# Substitutions in a minibinder against adenylate kinase

The target is adenylate kinase from Alphaproteobacteria.

Target sequence: MGVIFVAGCYGVGKSTLLESIFEKTKIPHFSAGMLISEVNDETYGRNKYVTNKKNNQALLIEQIEKKLKTYPRFFLDGHFCILKKGNIPDLLSLDDLAKMHFEKIFLLETEPSRILENLKNRDDRYYSLDNIESLMNVERQQAYTFSEKTHIPLYIHHMLFDDNDALQILSNI

Starting binder sequence: MSKEEIARLVKEARRKLRAAKTVREAERILLTAYAKSGSLDALRALLKLFEKVAREEPRFRDVAQEVVERLRGRIEIVEEWS

Predicted complex (target, then binder):
């Protein structure tokens, strides 16, 4: 038991899917960004001059371990590759990901044009189709590499954007 | 957080801010609502409300802008990593 990692490009539908799973099962889910931002928010709001010395992957590991004390199994919404400000790709350290207690990995995928469409409705960031395709390819390669190195099962899930998404995820846990 | 929970959070914060008589009351309302935000969508919804307060309520502008800056910083991290 541990963390069920759900990866996939921005705009693929991770949050909506995990909320649907929560409604059906009450299995909790947390986003990597929310967990990291919780720590940074505690220091940012009270003292802007004290910089956070730990990188975000180390903070995420600590937050996951804290959540595991209360929740023996949960979904974690995240990425194998993120886009920094200016759409600069940044690969997450696979060694750090190996410390996150993953029991299973789902990589959510859909057509890049559908991702672009979804992002126009949610995000004022500019994304090109080429950037989305490149990010998806890199994340897929990282997911396979990570799964092979760690022997953690990887499932590639093609989004249907209906209730069958949750049912298919749940059939594999 | 569900869409309904977010709407309730925003509606309650807006109502309390309209009734607030002091900067300290407004600050407490802003920070209480912020503490209840449990998702990116909730953070974004509060950002829109608090930006409006900063624009339209001169007496609360400084305290609302402080929380707006905090929300923006947090949203940036959440958007990168989620």
């Amino acid at each position: 038991m541990g963390v069920i990692f759900v990866a996939g490009c921005y705009g693929v539908g991770k949050s909506t899917l995990l909320e649907s799973i929560f409604e059906k099962t009450k299995i909790p889910h947390f986003s990597a960004g929310m967990l990291i931002s919780e720590v940074n928010d505690e220091t940012y709001g009270r003292n802007k001059y004290v910089t956070n010395k730990k990188n975000n992957q180390a903070l995420l590991i600590e937050q996951i371990e804290k959540k595991l004390k209360t929740y023996p199994r949960f979904f974690l919404d995240g990425h194998f590759c993120i886009l920094k400000k200016g759409n600069i790709p940044d690969l997450l350290s696979l060694d750090d990901l190996a410390k996150m207690h993953f029991e299973k990995i789902f990589l959510l995928e859909t057509e890049p044009s559908r991702i672009l469409e979804n992002l126009k409705n949610r995000d004022d960031r500019y994304y090109s189709l080429d950037n989305i395709e490149s990010l998806m390819n890199v994340e897929r390669q990282q997911a396979y590499t990570f799964s092979e190195k760690t022997h953690i099962p990887l499932y590639i899930h093609h989004m249907l954007f209906d209730d069958n998404d949750a049912l298919q995820i749940l059939s594999n846990i | 957080m569900s869409k309904e929970e977010i709407a309730r959070l925003v509606k309650e914060a807006r109502r309390k801010l309209r009734a607030a008589k002091t900067v300290r009351e407004a600050e407490r309302i802003l920070l209480t609502a912020y503490a209840k935000s449990g998702s990116l969508d909730a953070l974004r919804a509060l950002l829109k409300l608090f930006e409006k307060v900063a624009r339209e309520e001169p007496r609360f502008r400084d305290v609302a802008q402080e929380v707006v800056e905090r929300l923006r910083g947090r949203i940036e991290i959440v958007e990168e990593w989620s």

All structures and binding outcomes here are computational predictions, and none has been measured.

## 1. S39F + R70N

How does the starting binder fare with S39F in a loop and R70N in helix 4?

Result: It ranks far worse, with no reliable pose. S39 only grazed target M34, whereas R70 formed a salt bridge with target D41 and rested against target Y44. A short, neutral asparagine cannot supply that charge pairing, though the bulky phenylalanine may also contribute.

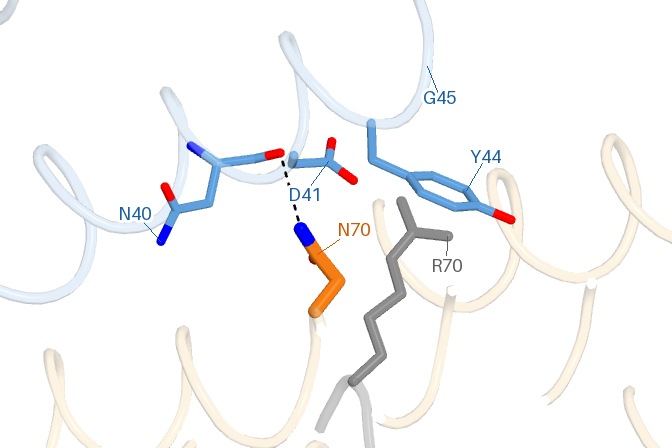
R70N near target N40, D41, Y44 and G45, with the old side chain gray, the new one orange and target residues blue. Dashes in these pictures mark polar contacts in a single prediction; some don't hold up in repeat predictions, and the text doesn't count them.

## 2. L40F + R74D

What follows from L40F in helix 3 and R74D in helix 4?

Result: Binding is predicted to be severely impaired, and the binder cannot be placed with confidence. L40 hardly met target M34, but R74 hydrogen-bonded to target S37 and lay against target E38. Aspartate would plausibly be repelled by this acidic stretch.

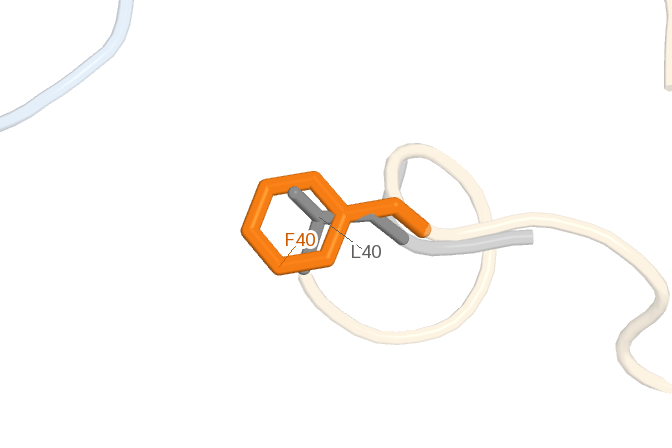
L40F laid onto the earlier design's pose, with no target residue close enough to draw.

## 3. Y34K + W81Y

What happens with Y34K in helix 2 and W81Y in the C-terminal loop?

Result: Predicted affinity increases greatly, and this candidate becomes the current lead. Binder Y34 hydrogen-bonded to target D41; lysine forms a salt bridge there. Binder Y81 keeps tryptophan's packing on target I36, N56 and I82, gives up A32, Q57 and L92, and adds a hydrogen bond to N56.

Elsewhere, binder E80 gains a salt bridge with target K84 and binder R70 bonds to the target D41 backbone, while binder S82 loses its backbone bond to target H79. Better polar pairing may explain the gain, but neither substitution is tested alone.

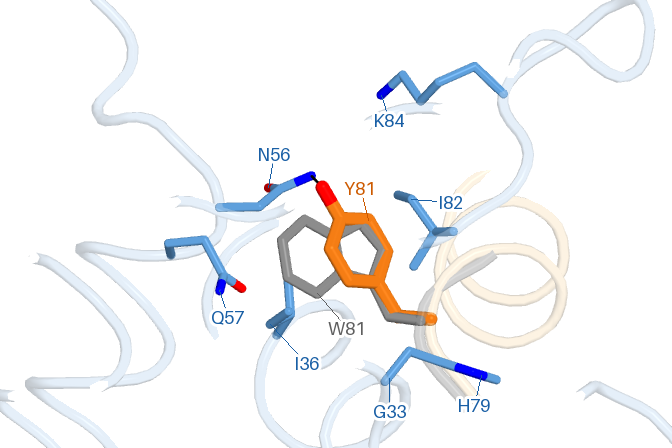
W81Y among target I36, N56, Q57 and I82.

## 4. L31E + E79R

How do L31E in helix 2 and E79R in helix 4 affect the current lead?

Result: The modelled interaction gets much weaker. Binder L31 had no stable contact, and glutamate puts negative charge beside target D41. Binder E79 only brushed target Y10 and R125; arginine pairs with target D123 but approaches the positive R125. Binder R70 also loses its bond to the target D41 backbone. The repulsions may outweigh the new salt bridge.

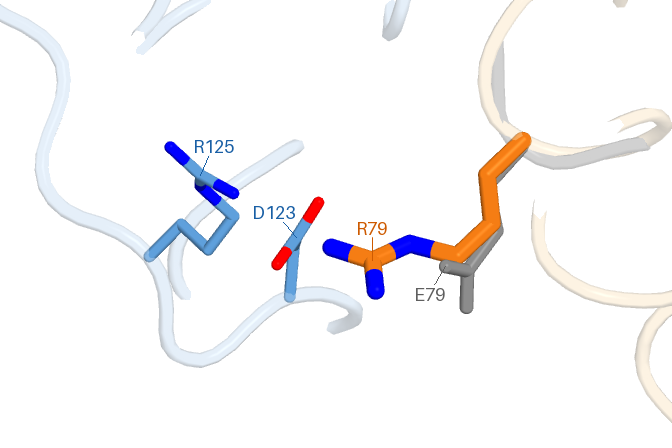
E79R beside target D123 and R125.

## 5. R74D + E79I

What is the effect of R74D + E79I, both in helix 4?

Result: The pair is computed to be highly unfavorable. Binder D74 still touches target S37 but lacks arginine's hydrogen bond and sits near the like charge of target D41. Binder R70 loses its salt bridge to D41 too. New packing of binder I79 on target R125, and new contacts with target Y44, apparently cannot compensate.

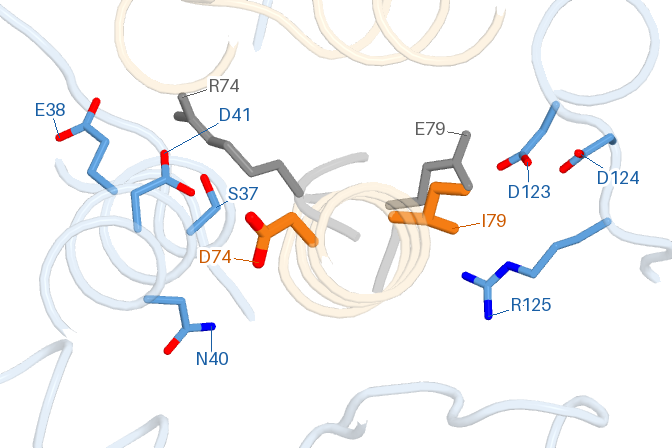
R74D and E79I with target S37, E38, D41, D123 and R125.

## 6. E80K + Y81W

How does the binder respond to E80K + Y81W, where helix 4 ends?

Result: It ranks far worse. Binder K80 keeps the backbone hydrogen bond to target Y10 and packs on target I82, but the salt bridge with target K84 disappears. Tryptophan regains target Q57 and L92 while forfeiting the hydrogen bond to N56. The extra packing seems a poor trade for these polar contacts.

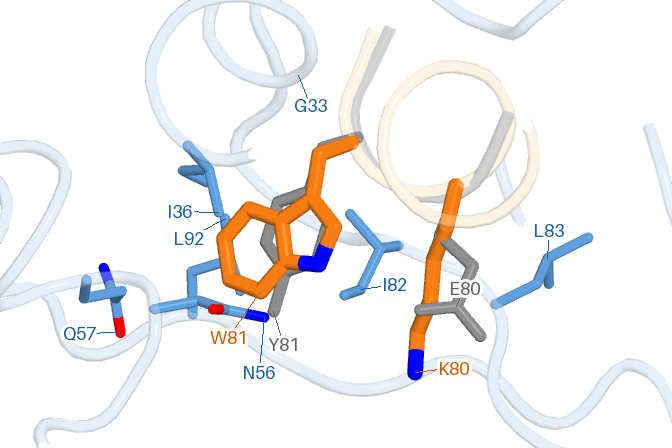
Y81W and E80K near target I36, N56, Q57, I82 and L92.

## 7. R70Q + S82T

What do R70Q in helix 4 and S82T at the C-terminus do?

Result: Predicted affinity decreases sharply. Glutamine only skims target D41, where binder R70 had a salt bridge and a hydrogen bond to the backbone. Threonine loses serine's hydrogen bonds to target S31 and G33 and finds no firm replacement. Either loss could matter, and a new bridge from binder R74 to target D41 does not rescue the candidate.

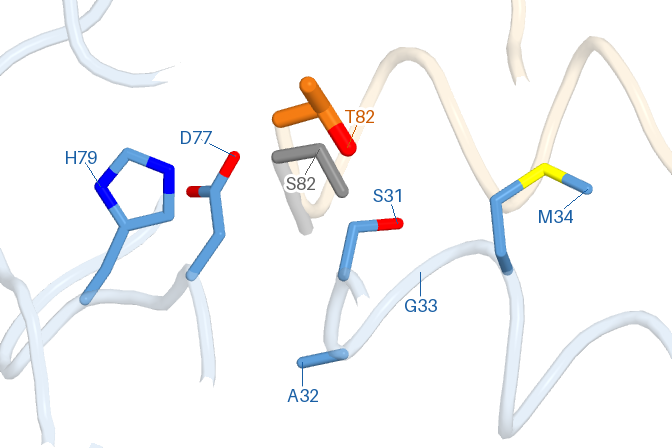
S82T near target S31, G33 and H79.

## 8. R74H + Y81K

What comes of R74H in helix 4 with Y81K in the terminal loop?

Result: The candidate ranks much worse and yields no trustworthy pose. Histidine is shorter than arginine and mostly neutral, so it probably suits target S37, E38 and D41 less well. Lysine removes the ring that lay against target I36, N56 and I82. Without a pose, both explanations remain tentative.

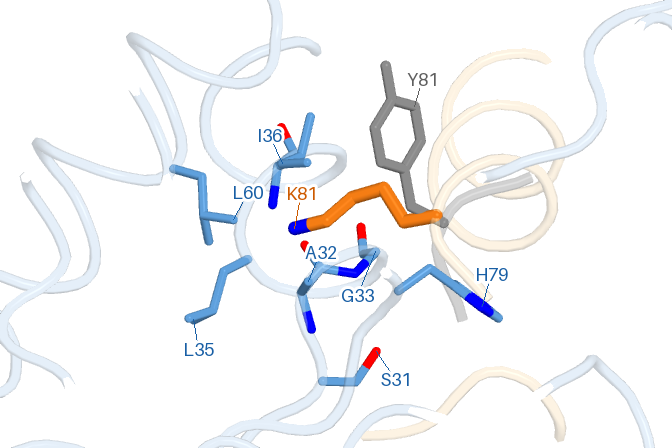
Y81K laid onto the earlier design's pose, near target A32, G33, I36 and H79.

## 9. L40N + E80Y

How does the current lead fare with L40N in helix 3 and E80Y in helix 4?

Result: The modelled interaction weakens greatly. Binder position 40 remains marginal to target M34. Binder Y80 packs on target I82 but loses glutamate's salt bridge to target K84 and its backbone bond to Y10. The pose shifts, and binder S82 lets go of target S31. Position 80 looks the likelier cause, since its contacts change more.

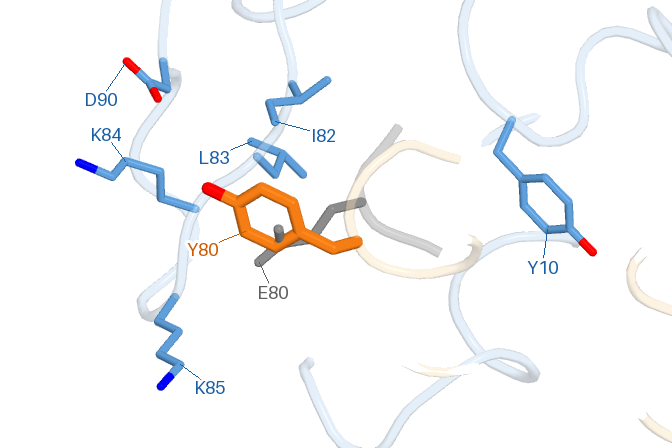
E80Y near target Y10, I82, L83 and K84.

## 10. K34I + E79K

What happens with K34I in helix 2 and E79K in helix 4?

Result: These substitutions are predicted to impair binding heavily. Isoleucine makes no lasting contact where binder K34 paired with target D41. Binder K79 gains a salt bridge to target D124, and binder R74 gains one to D41. The contacts therefore do not fully explain the decline, though losing K34 may contribute.

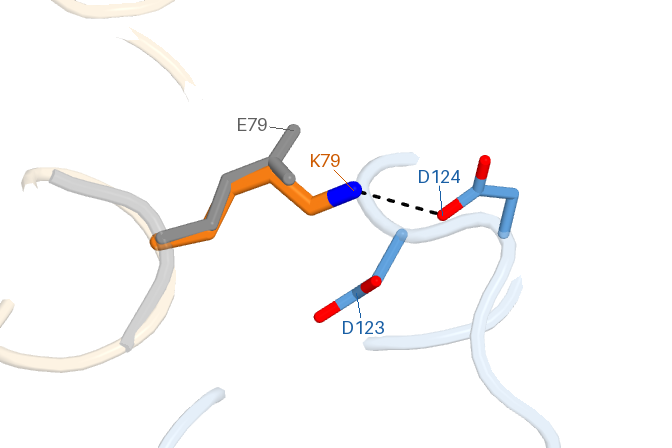
E79K beside target D123 and D124.

## 11. R74K + E79D

What is the outcome of R74K + E79D, which preserve both charges on helix 4?

Result: Predicted affinity drops steeply. Binder K74 forms a salt bridge with target D41 but lacks arginine's hydrogen bond to target S37, and binder R70 loses its bonds to D41. Binder D79 lies close to the acidic target D123. Preserving charge seems insufficient when side-chain length and shape change.

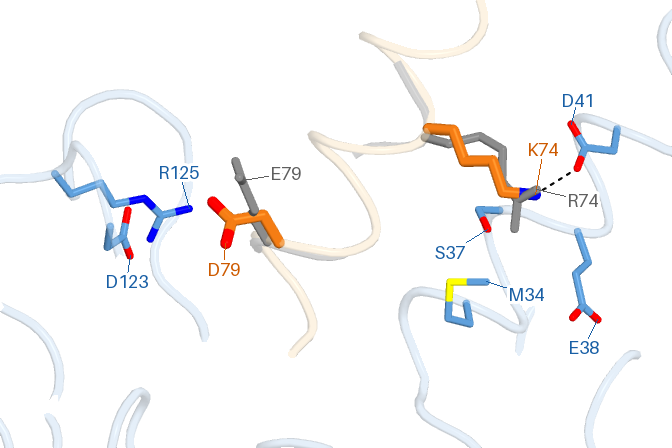
R74K and E79D with target S37, E38, D41, D123 and R125.

## 12. K34L + R70P

How do K34L in helix 2 and R70P in helix 4 perform?

Result: They are computed to be very unfavorable. Both binder positions lose their salt bridges to target D41: leucine scarcely reaches it, and proline rests on target Y44. Although binder R74 now pairs with D41, binder I77 loses its packing on target S37 and N40. Proline, which lacks a backbone NH, may also distort the helix.

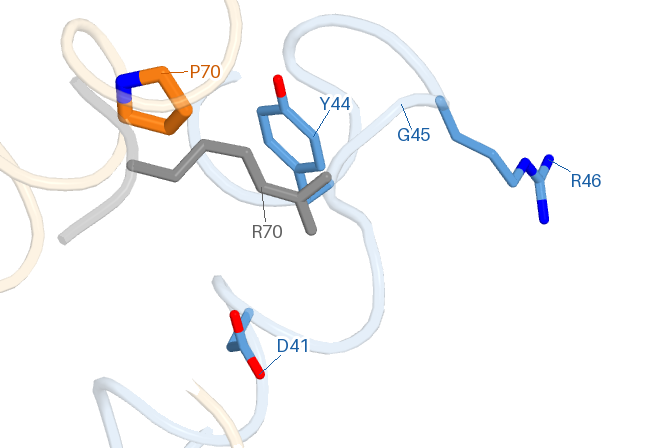
R70P near target D41, Y44, G45 and R46.

## 13. E80Q + Y81W

What does E80Q + Y81W do at the end of helix 4?

Result: It ranks far below the current lead. Binder Q80 keeps the backbone bond to target Y10 and adds a hydrogen bond to the target L83 backbone, but cannot form a salt bridge with K84. Tryptophan again packs more widely without bonding to target N56. As in candidate 6, the two substitutions cannot be weighed separately.

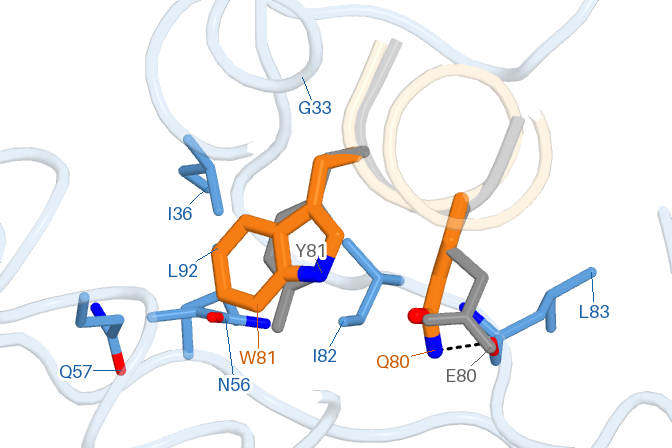
Y81W and E80Q near target I36, N56, I82, L83 and L92.

## 14. G38I + E80Y

What follows from G38I in a loop and E80Y in helix 4?

Result: Predicted binding is greatly impaired, and no dependable pose emerges. Tyrosine again removes the charge that paired with target K84. Binder G38 had little contact with target M34, but replacing a flexible glycine with branched isoleucine could strain the loop.

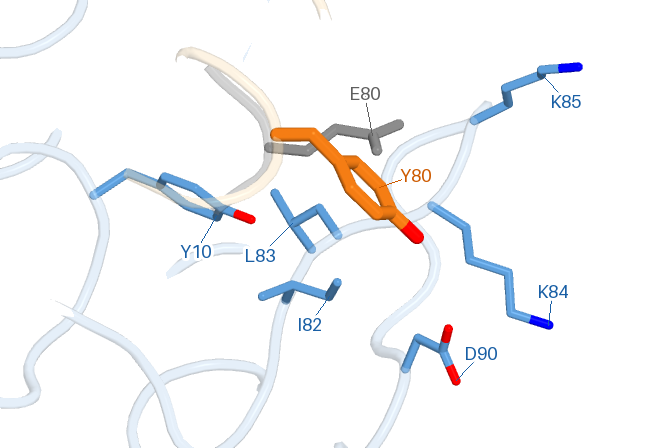
E80Y with target Y10, I82, K84 and K85.

## 15. K34V + I77M

How does the binder respond to K34V in helix 2 and I77M in helix 4?

Result: The modelled interaction becomes far weaker. Valine gives up lysine's salt bridge and hardly contacts target D41. Methionine retains isoleucine's packing on target I36 and S37 but not N40. Binder R70 and R74 also lose some packing, suggesting a looser fit along helix 4.

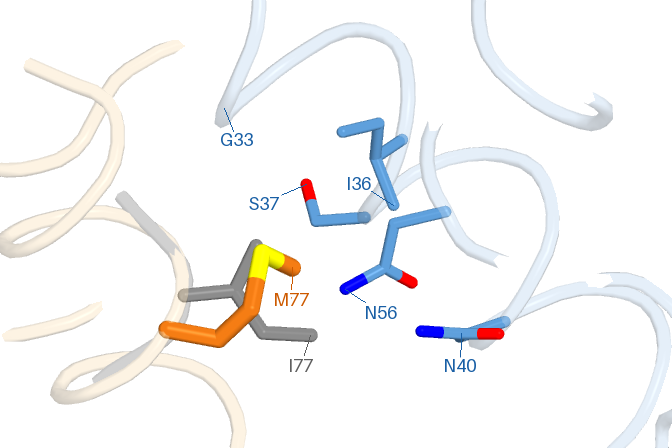
I77M against target I36, S37 and N40.

## 16. I77R + E80L

What is the effect of I77R + E80L, both in helix 4?

Result: The candidate ranks far worse, and its placement is uncertain. Arginine introduces a long, charged side chain where isoleucine fitted against target I36, S37 and N40. Leucine removes the acidic partner of target K84. Either could plausibly unsettle the interface.

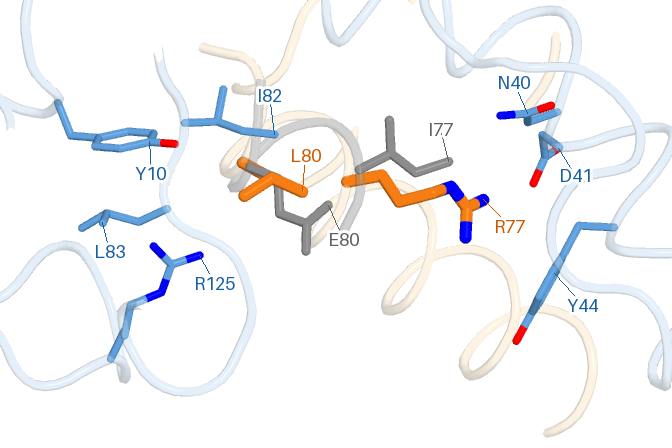
E80L and I77R near target Y10, N40, D41, I82 and L83.

## 17. E79N + S82V

What happens with E79N in helix 4 and S82V at the C-terminus?

Result: The pair is predicted to improve binding, and this candidate becomes the current lead. Where binder E79 made only glancing contacts, N79 hydrogen-bonds through its backbone to target R122 and R125. Valine trades serine's bonds to target S31 and G33 for packing on target L83 and L119 and a backbone bond to H79.

Binder L40 and V78 now engage target R122, and binder E80 forms a backbone-to-backbone bond with target L83. E80 loses its bond to target Y10, and binder Y81 its bond to target N56. The tail seems to settle into a better fit, though neither substitution can be credited alone.

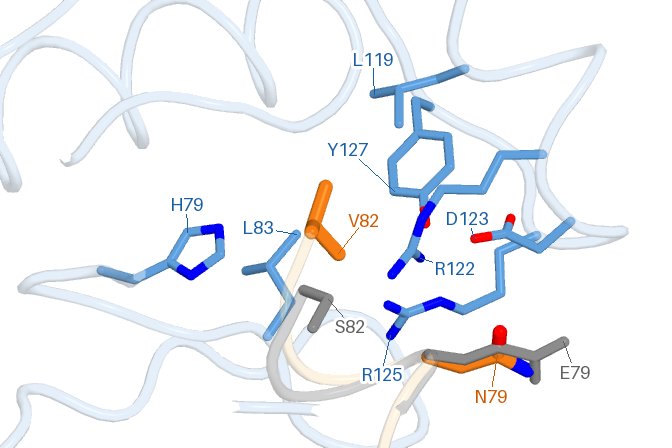
S82V and E79N near target H79, L83, L119, R122 and R125, with the old binder laid onto the new pose.

## The final design

The best design overall is candidate 17, carrying Y34K + E79N + W81Y + S82V. It ranks far better than the starting binder, and its interface is predicted with confidence.

Final binder sequence: MSKEEIARLVKEARRKLRAAKTVREAERILLTAKAKSGSLDALRALLKLFEKVAREEPRFRDVAQEVVERLRGRIEIVNEYV

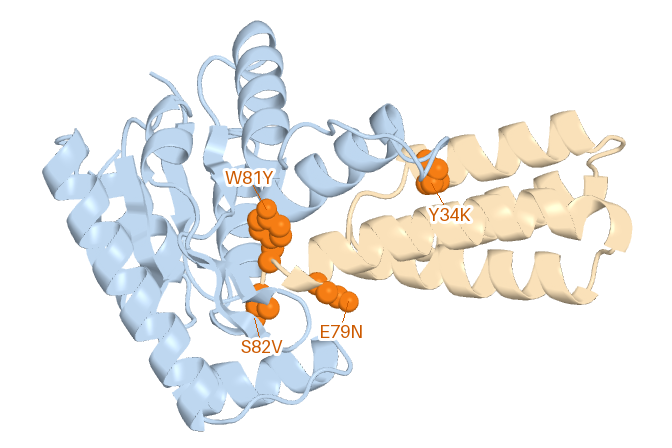
The whole final complex, with the target pale blue, the binder pale orange and side chains that differ from the start as orange spheres.

## What this target wants from a binder

The predictions favor positive side chains along the target's acidic helix: binder K34 and R70 pair with target D41, while binder R74 bonds to target S37 and lies against E38. Nonpolar binder L43 and V78 cover target M34, and binder I77 fits against target I36, S37 and N40.

At the binder's C-terminal end, they favor glutamate at 80 for target K84, and tyrosine at 81, which packs on target I36 and I82 and finally hydrogen-bonds to Q57. Neutral N79 together with nonpolar V82 is also favored, allowing backbone bonds to target R122, R125 and H79 and packing on target L83 and L119.

The predictions argue against placing acids near target D41, replacing binder K34 with an aliphatic residue, or exchanging binder R70, R74, I77 or E80. A new salt bridge or wider packing does not guarantee a gain when established contacts are lost. Because every candidate changes two positions, each single-residue preference remains an inference.